# Fitting a minibinder to a PRC-barrel domain protein

Let us begin with a tyrosine. It sat on a strand of our target, a PRC-barrel domain protein from Bacillaceae, in a site that mixed hydrophobic side chains with charged ones. What would suit such a surface?

Here is the target: MRTFSLLKGLPVYELKSGEKIGDIYDLNISSSGIVKGILIKNGDFFRKSYMIRIENITDFGLDGVMVQDKKVLEPINSPDYTLEHKQSLTGKMIMSNKGDKLGLLEDVYFLEEMGTIVGYELTDGFFSDITEGKRVVKTADPPAIGKDAIIVNVKTT

And here is the starting minibinder, 64 residues long: SPRAHITVFEDSAIFRLFDEVLDEAEKNGKSTDGPILAFKEAINGGMPADEVLAMLERLKKAAQ

In silico complex, binder last:
């Protein structure tokens, strides 16, 4: 399990050569709330941006992320979401399917194997109308990511 | 508190125990920032699930 905040800024290495191929700056997140890949800036002059699909990552290390071969670099395609850049999710309102405002997205917790998002870190920010609730809300289903909000399906306990 | 951290996640033993740690800290007027950072560092460090659970039990007692 990883969080974006602690993954941000880590180097990516090619195992085949030992070459550093870039630094992680964001995630590519699908409309169904799955981390499709990591977004990297190339280490070369002009620092081009690329995506690496989660299935093409060999290892998530403490000090870096490993890929077998730099051929796994892909162009970044729209209209996927990111956390901090184009179609950004950070600061977006998270609401329950019962209409409760839970907070503003600050970070995501995801599984490395398939990119499944298993938790959200939230803040109430400056909004006084955020419903005070438990920090943890149980959900069984994928979120619905929209332009204005992220809808999470809250289980009845 | 000037900020509240709300985490939404699926039902698991690790996330259930983490929620209990945060609830205990809040109940006793303690900050949740320390437990959140410790949890994030443990999971990013690849800590085995049994060690994560043991750490969370210690954090729960410390929050009391």
């Amino acid at each position: 399990m990883r969080t974006f905040s602690l993954l941000k800024g880590l180097p990516v290495y090619e195992l085949k050569s030992g070459e550093k191929i870039g630094d992680i700056y964001d995630l590519n997140i699908s409309s169904s709330g799955i981390v499709k890949g990591i977004l990297i800036k190339n280490g070369d002059f002009f620092r081009k941006s690329y995506m690496i699909r989660i299935e093409n990552i060999t290892d998530f290390g403490l000090d870096g992320v490993m890929v077998q071969d730099k051929k796994v670099l892909e162009p970044i395609n729209s209209p996927d979401y990111t956390l901090e850049h184009k179609q950004s999710l950070t600061g977006k309102m998270i609401m329950s399917n019962k209409g409760d405002k839970l907070g503003l997205l600050e970070d995501v917790y995801f599984l490395e194997e398939m990119g499944t998002i298993v938790g959200y870190e939230l803040t109430d920010g400056f909004f006084s109308d955020i419903t005070e609730g438990k920090r943890v809300v149980k959900t069984a289903d994928p979120p619905a990511i929209g332009k204005d909000a992220i809808i999470v399906n809250v289980k009845t306990t | 508190s000037p900020r509240a951290h709300i985490t939404v996640f699926e039902d698991s033993a690790i996330f259930r125990l983490f929620d209990e740690v945060l609830d205990e800290a809040e109940k006793n007027g303690k900050s949740t920032d320390g437990p959140i950072l410790a949890f994030k560092e443990a999971i990013n460090g690849g800590m085995p699930a049994d060690e994560v659970l043991a750490m969370l039990e210690r954090l729960k007692k410390a929050a009391q």

Every structure and binding effect here was computed, not measured. Each design was built on the best one so far, the reference, and compared with it. Substitutions always refer to the binder. Our first reference, the starting sequence, had no reliable placement on the target.

## Asp23Trp

Asp23Trp left predicted binding about the same, and the reference stood. With either aspartate or tryptophan at this helix 1 position, the binder's placement was uncertain, leaving no contacts to interpret.

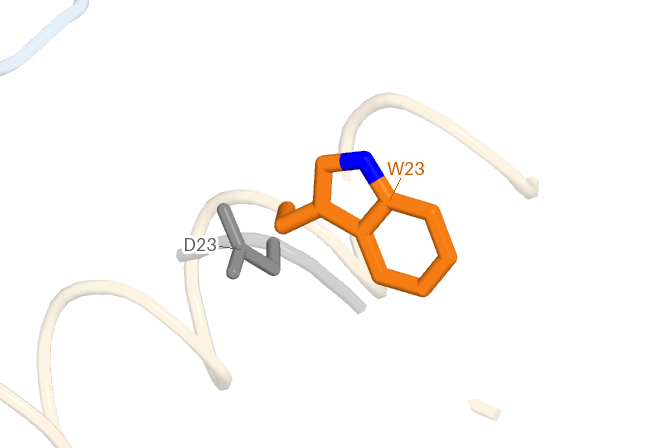
Asp23Trp, with the old binder laid onto the new pose: old side chain gray, new orange, and no target residue (blue in other close-ups) near enough to draw. Here and below, any dashes link polar atoms that lie close in one sampled model; the description keeps to bonds found in a majority of the models.

## Phe18Leu

With Phe18Leu, the modelled interaction got much stronger. The binder now took a definite position, with its Leu18 on helix 1 against target Val136. Perhaps leucine fitted where the larger ring could not. This became the reference.

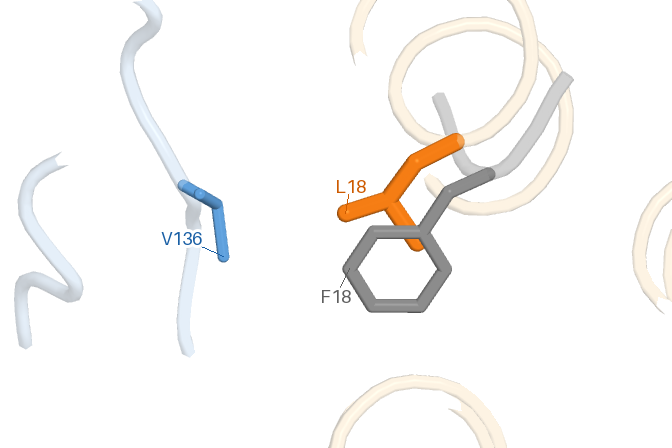
Phe18Leu beside target Val136.

## Asp33Glu and Lys40Arg

Together, Asp33Glu and Lys40Arg were predicted to weaken binding greatly, and both were dropped. On helix 2, Asp33 had only grazed target Gly133 and Lys134. Binder Lys40 had done much more, lying against target Thr3 and Tyr109, hydrogen-bonding to Ser5 and forming salt bridges with Asp107 and Glu121. The variant could not be placed reliably. Arginine's broader tip may have disrupted that network, but neither substitution was tested alone.

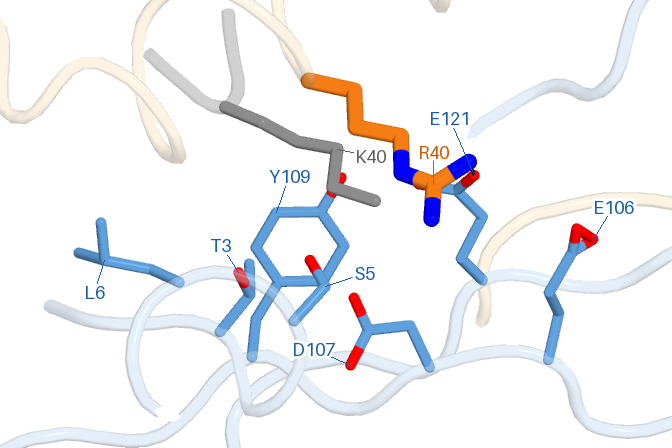
Lys40Arg among target Thr3, Ser5, Asp107, Tyr109 and Glu121.

## Leu22Lys

Leu22Lys made the modelled interaction far weaker and was discarded. The leucine, on helix 1, had rested against target Arg135; with lysine, no convincing arrangement emerged. A positive charge beside that arginine was probably repelled.

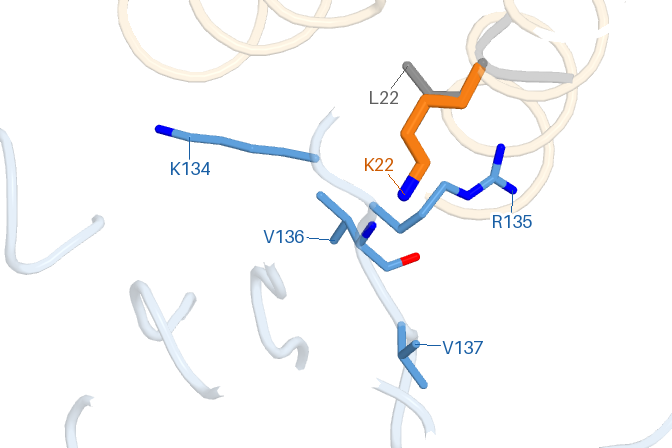
Leu22Lys laid onto the earlier pose, near target Lys134, Arg135, Val136 and Val137.

## Asp11Ile

Asp11Ile was predicted to strengthen binding greatly. This helix 1 position gave up a salt bridge with target Lys138 and instead nestled against target Leu111 and Val118. Covering those hydrophobic side chains was apparently worth more than the charge pair. The substitution joined Leu18 in the reference.

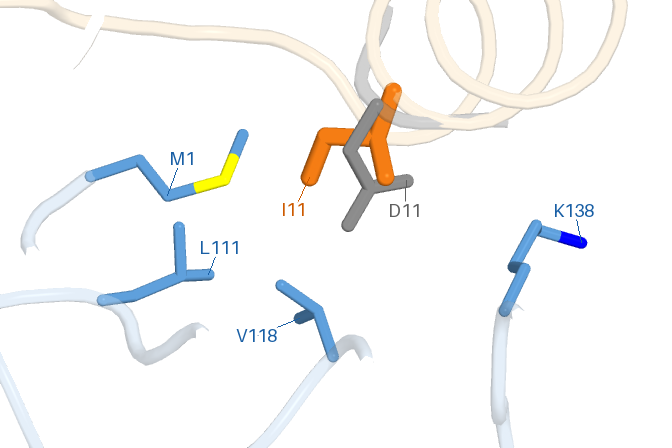
Asp11Ile with target Met1, Leu111, Val118 and Lys138.

## Ile36Lys

The modelled interaction got much weaker with Ile36Lys. From helix 2, isoleucine had lain along target Lys134, Arg135 and Val136, whereas lysine contacted target Glu121. Elsewhere, binder Asp19 lost its salt bridge to target Arg135. That basic stretch likely suited a hydrophobic neighbour better than another positive charge. Isoleucine stayed.

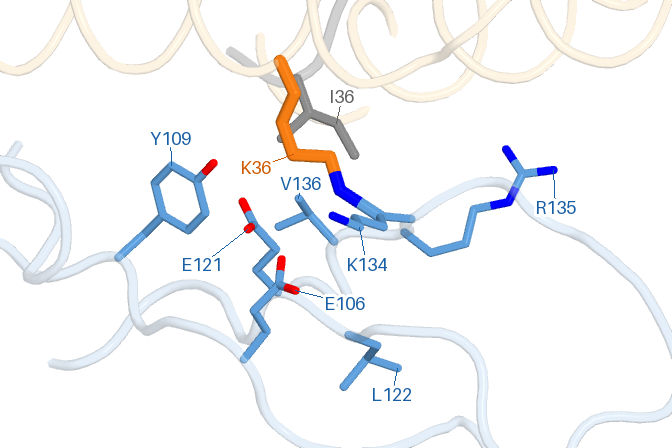
Ile36Lys near target Glu121, Lys134, Arg135 and Val136.

## Asp19Ser

Asp19Ser sharply weakened predicted binding and was not kept. The salt bridge from helix 1 to target Arg135 disappeared, and the binder shifted, with serine just brushing target Phe126. Binder Phe15 left target Val136 and met Phe126 and Ser128. The negative charge may have helped hold the helix in register.

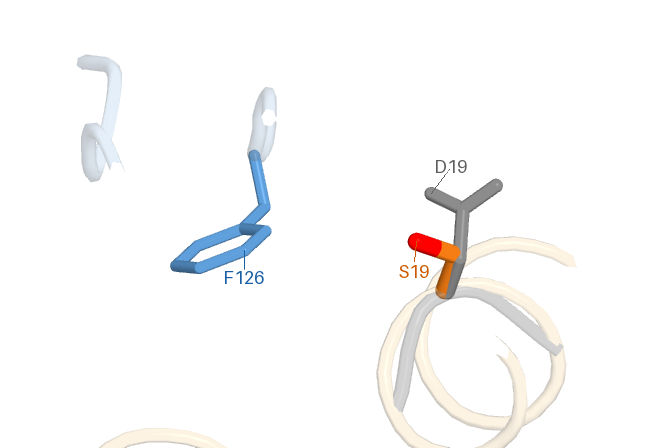
Asp19Ser and target Phe126, with the old binder laid onto the new pose.

## Ile36Gln and Ile43Trp

Pairing Ile36Gln with Ile43Trp gave a far weaker modelled interaction, so the reference held. Binder Ile36 had covered target Lys134 through Val136, and binder Ile43 had touched target Met1 and Tyr109. Afterwards, the binder's position was uncertain. Added polarity, added bulk or both could have been responsible.

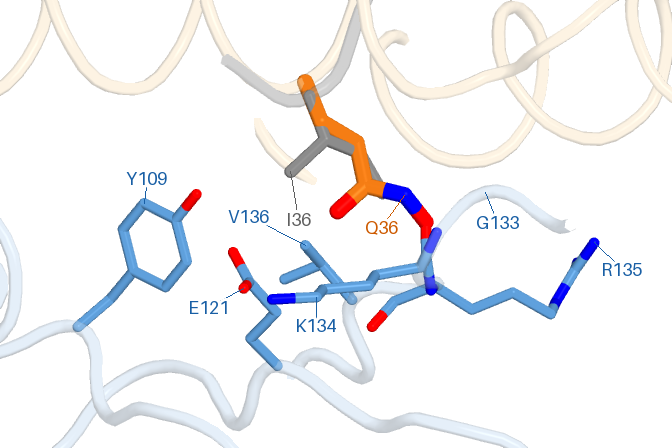
Ile36Gln with target Tyr109, Glu121 and Gly133 through Val136.

## Glu26Tyr

Glu26Tyr was predicted to weaken binding and was set aside. Glutamate, on helix 1, had both leaned on target Arg135 and paired with its charge. Tyrosine instead met target Glu132, while binder Arg3 lost touch with target Phe60. The missing salt bridge was a plausible cost.

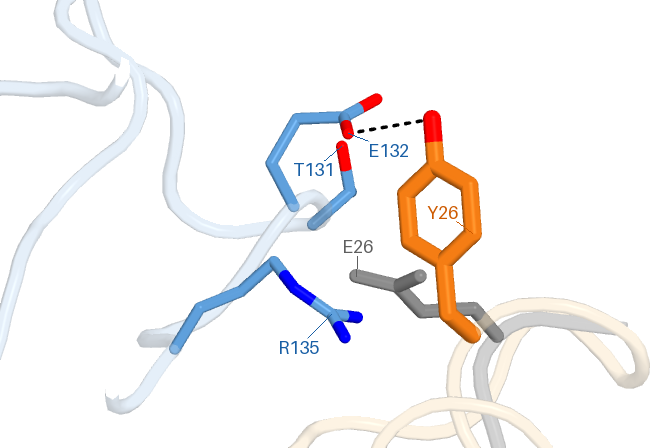
Glu26Tyr beside target Thr131, Glu132 and Arg135.

## Ile43Leu

With Ile43Leu, the modelled interaction hardly changed. Leucine reached the same target residues, Met1 and Tyr109, although binder Ile6 lost its contact with that methionine. Either branching pattern seemed acceptable, and the reference kept isoleucine.

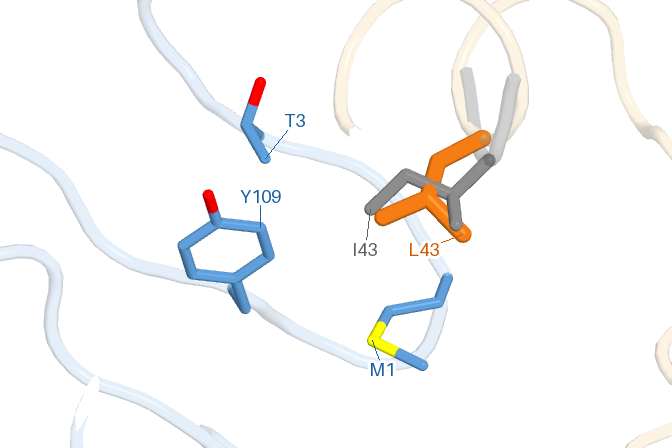
Ile43Leu with target Met1, Thr3 and Tyr109.

## Phe15Leu

Phe15Leu weakened the modelled interaction. From helix 1, the ring had spanned target Met1, Tyr109, Val118, Val136 and Lys138; leucine retained only Val118 and Lys138. It was probably too small to fill this space, and phenylalanine remained.

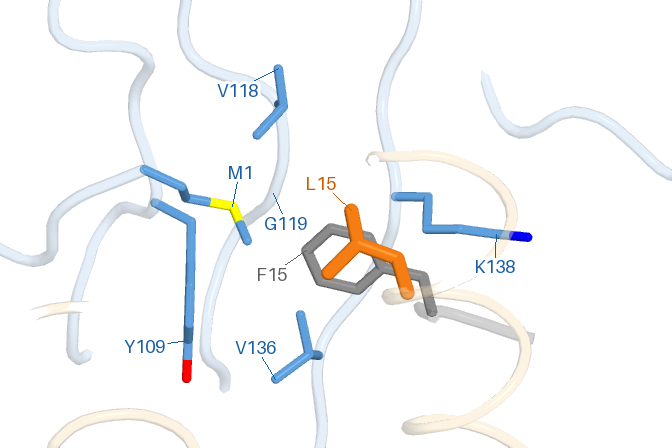
Phe15Leu amid target Met1, Tyr109, Val118, Val136 and Lys138.

## Ile6Tyr

Predicted binding got stronger with Ile6Tyr, which entered the reference. Both side chains, in a binder loop, lay against target Met1. Aromatic rings often pair well with methionine, but the unchanged contact did not itself explain the gain.

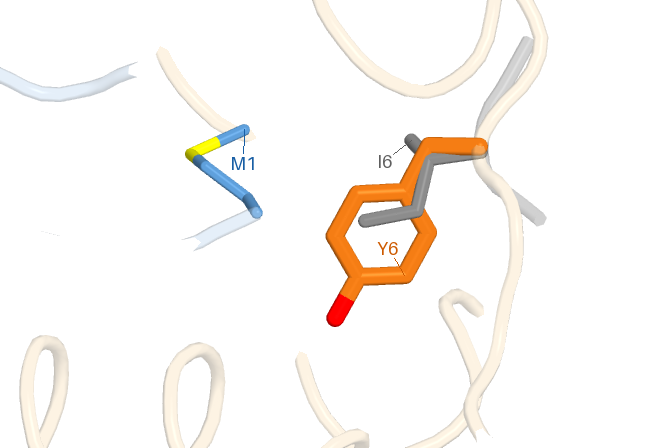
Ile6Tyr next to target Met1.

## Asn44Ser

Asn44Ser made little difference to predicted binding and was not carried forward. Asparagine, on helix 2, had hydrogen-bonded to target Arg2 and Thr3 and touched Leu6. Serine merely rested on that arginine. Those hydrogen bonds may have offered little advantage over bonds to water.

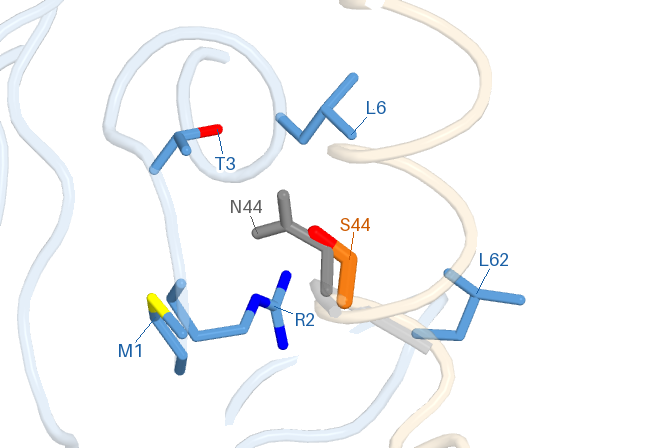
Asn44Ser near target Arg2, Thr3 and Leu6.

## Ser12Asp

After Ser12Asp, the modelled interaction was about as strong as before, and the reference was unchanged. A glancing contact from helix 1 to target Lys138 became a salt bridge. The cost of stripping water from the charges may have offset their attraction.

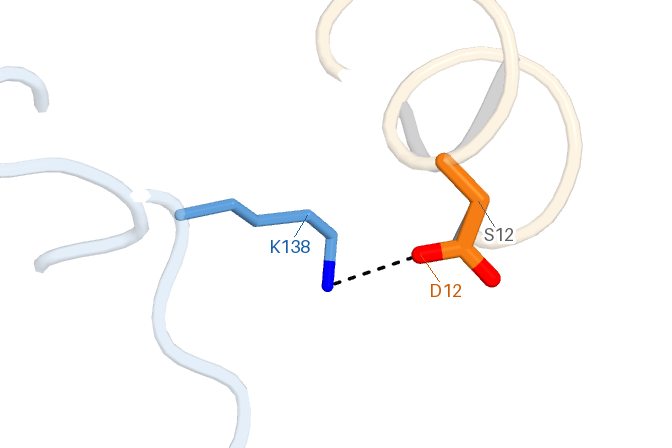
Ser12Asp beside target Lys138.

## Ile14Leu and Arg16Asp

Ile14Leu and Arg16Asp, both on helix 1, were together predicted to strengthen binding, and both were kept. Position 14 had no consistent target contact before or after. Arg16 had none either, but Asp16 formed a salt bridge with target Lys138, which also gained a hydrogen bond from binder Ser12. The charge reversal offered a plausible explanation, though no design separated the two substitutions.

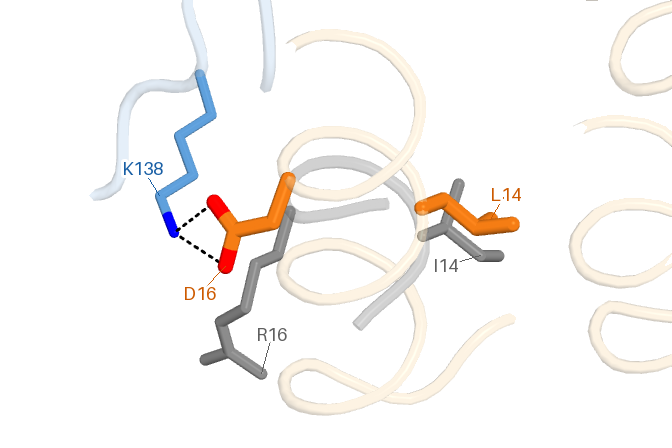
Arg16Asp and Ile14Leu, with target Lys138.

## Ser12Asp and Glu26Tyr

Combining Ser12Asp and Glu26Tyr left the modelled interaction roughly level, and neither was adopted. Binder position 12 exchanged its hydrogen bond to target Lys138 for salt bridges with Lys138 and Lys155. Binder position 26 lost its bridge to target Arg135, but this time tyrosine stayed against that arginine and hydrogen-bonded to the target backbone at Lys134. Either set of new contacts might have compensated.

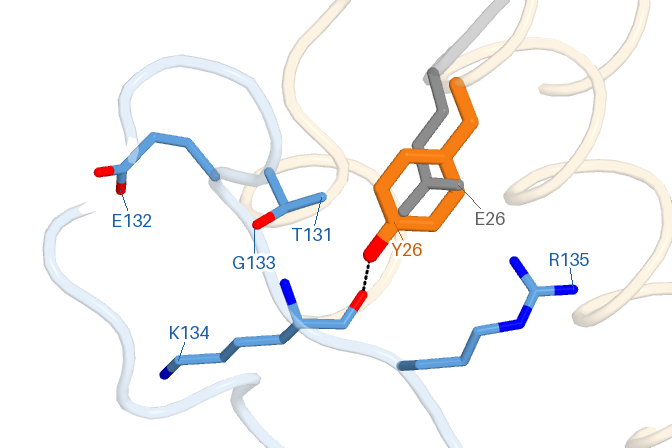
Glu26Tyr alongside target Thr131 through Arg135.

## Phe15Tyr

Phe15Tyr was predicted to weaken binding severely and was rejected. Phenylalanine had been surrounded by target Met1, Tyr109, Val118, Gly119, Val136 and Lys138. With one added hydroxyl, the binder could no longer be placed with confidence. Presumably this snug, largely nonpolar space lacked room or a partner for that group.

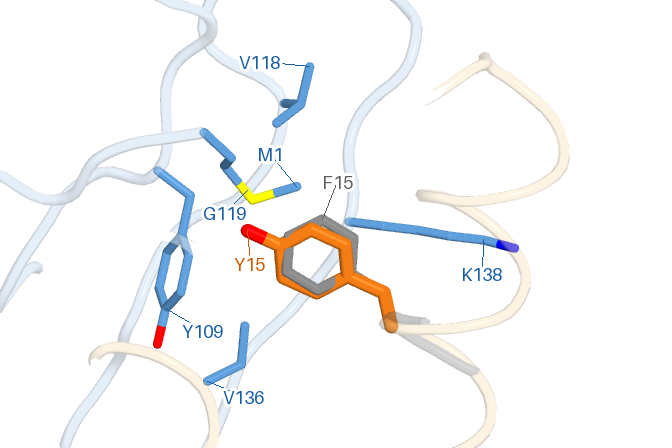
Phe15Tyr laid onto the earlier pose, among target Met1, Tyr109, Val118, Gly119, Val136 and Lys138.

## Asp19Glu

Predicted binding held about steady with Asp19Glu, so aspartate stayed. Its salt bridge with target Arg135 had dwindled to a faint contact in the variant. Recall the serine at this position: the comparison suggested that a nearby negative charge mattered more than an exact bridge.

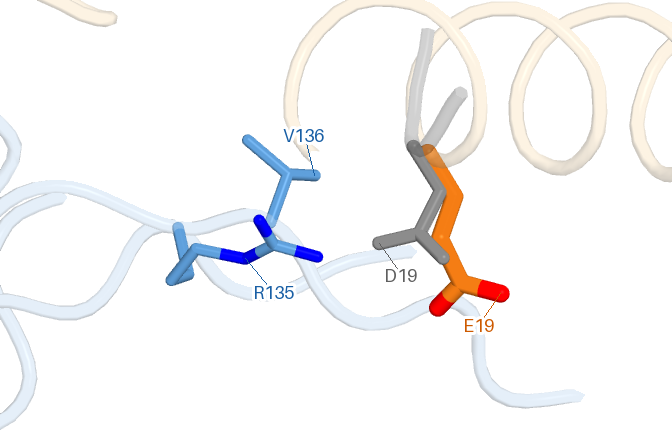
Asp19Glu near target Arg135 and Val136.

## What this target wanted from a binder

The best design carried Ile6Tyr, Asp11Ile, Ile14Leu, Arg16Asp and Phe18Leu. It had a confidently modelled interface and far stronger predicted binding than the start.

Here is its sequence: SPRAHYTVFEISALFDLLDEVLDEAEKNGKSTDGPILAFKEAINGGMPADEVLAMLERLKKAAQ

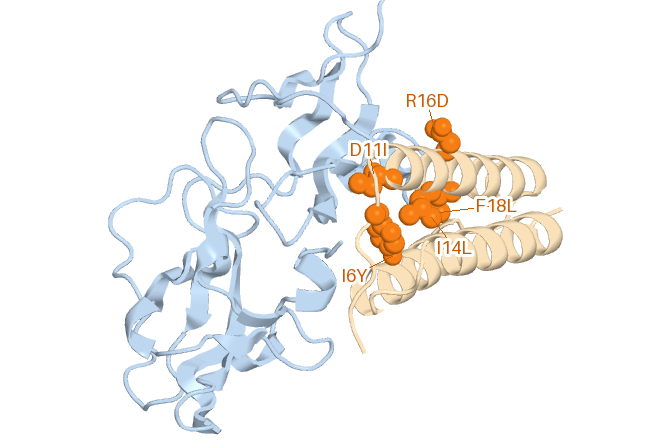
The final complex, with the target pale blue, the binder pale orange and side chains differing from the start as orange spheres.

So what did the predictions favor? First came a hydrophobic face on helix 1: Ile11 against target Leu111 and Val118, Leu18 against target Val136, and Phe15 reaching target Tyr109, our opening tyrosine. Helix 2 added Ile36 and either isoleucine or leucine at position 43, while a loop tyrosine at position 6 suited target Met1.

Around that core, they favored complementary charges: acids at binder positions 19 and, less strictly, 26 near target Arg135, and probably at 16 near target Lys138. Binder Lys40, facing target Asp107 and Glu121, appeared worth preserving, whereas positions 12 and 44 tolerated the changes tried.

The predictions argued against lysine at binder positions 22 and 36, phenylalanine at 18, removing the charge at 19, and either shrinking Phe15 or giving its ring a hydroxyl.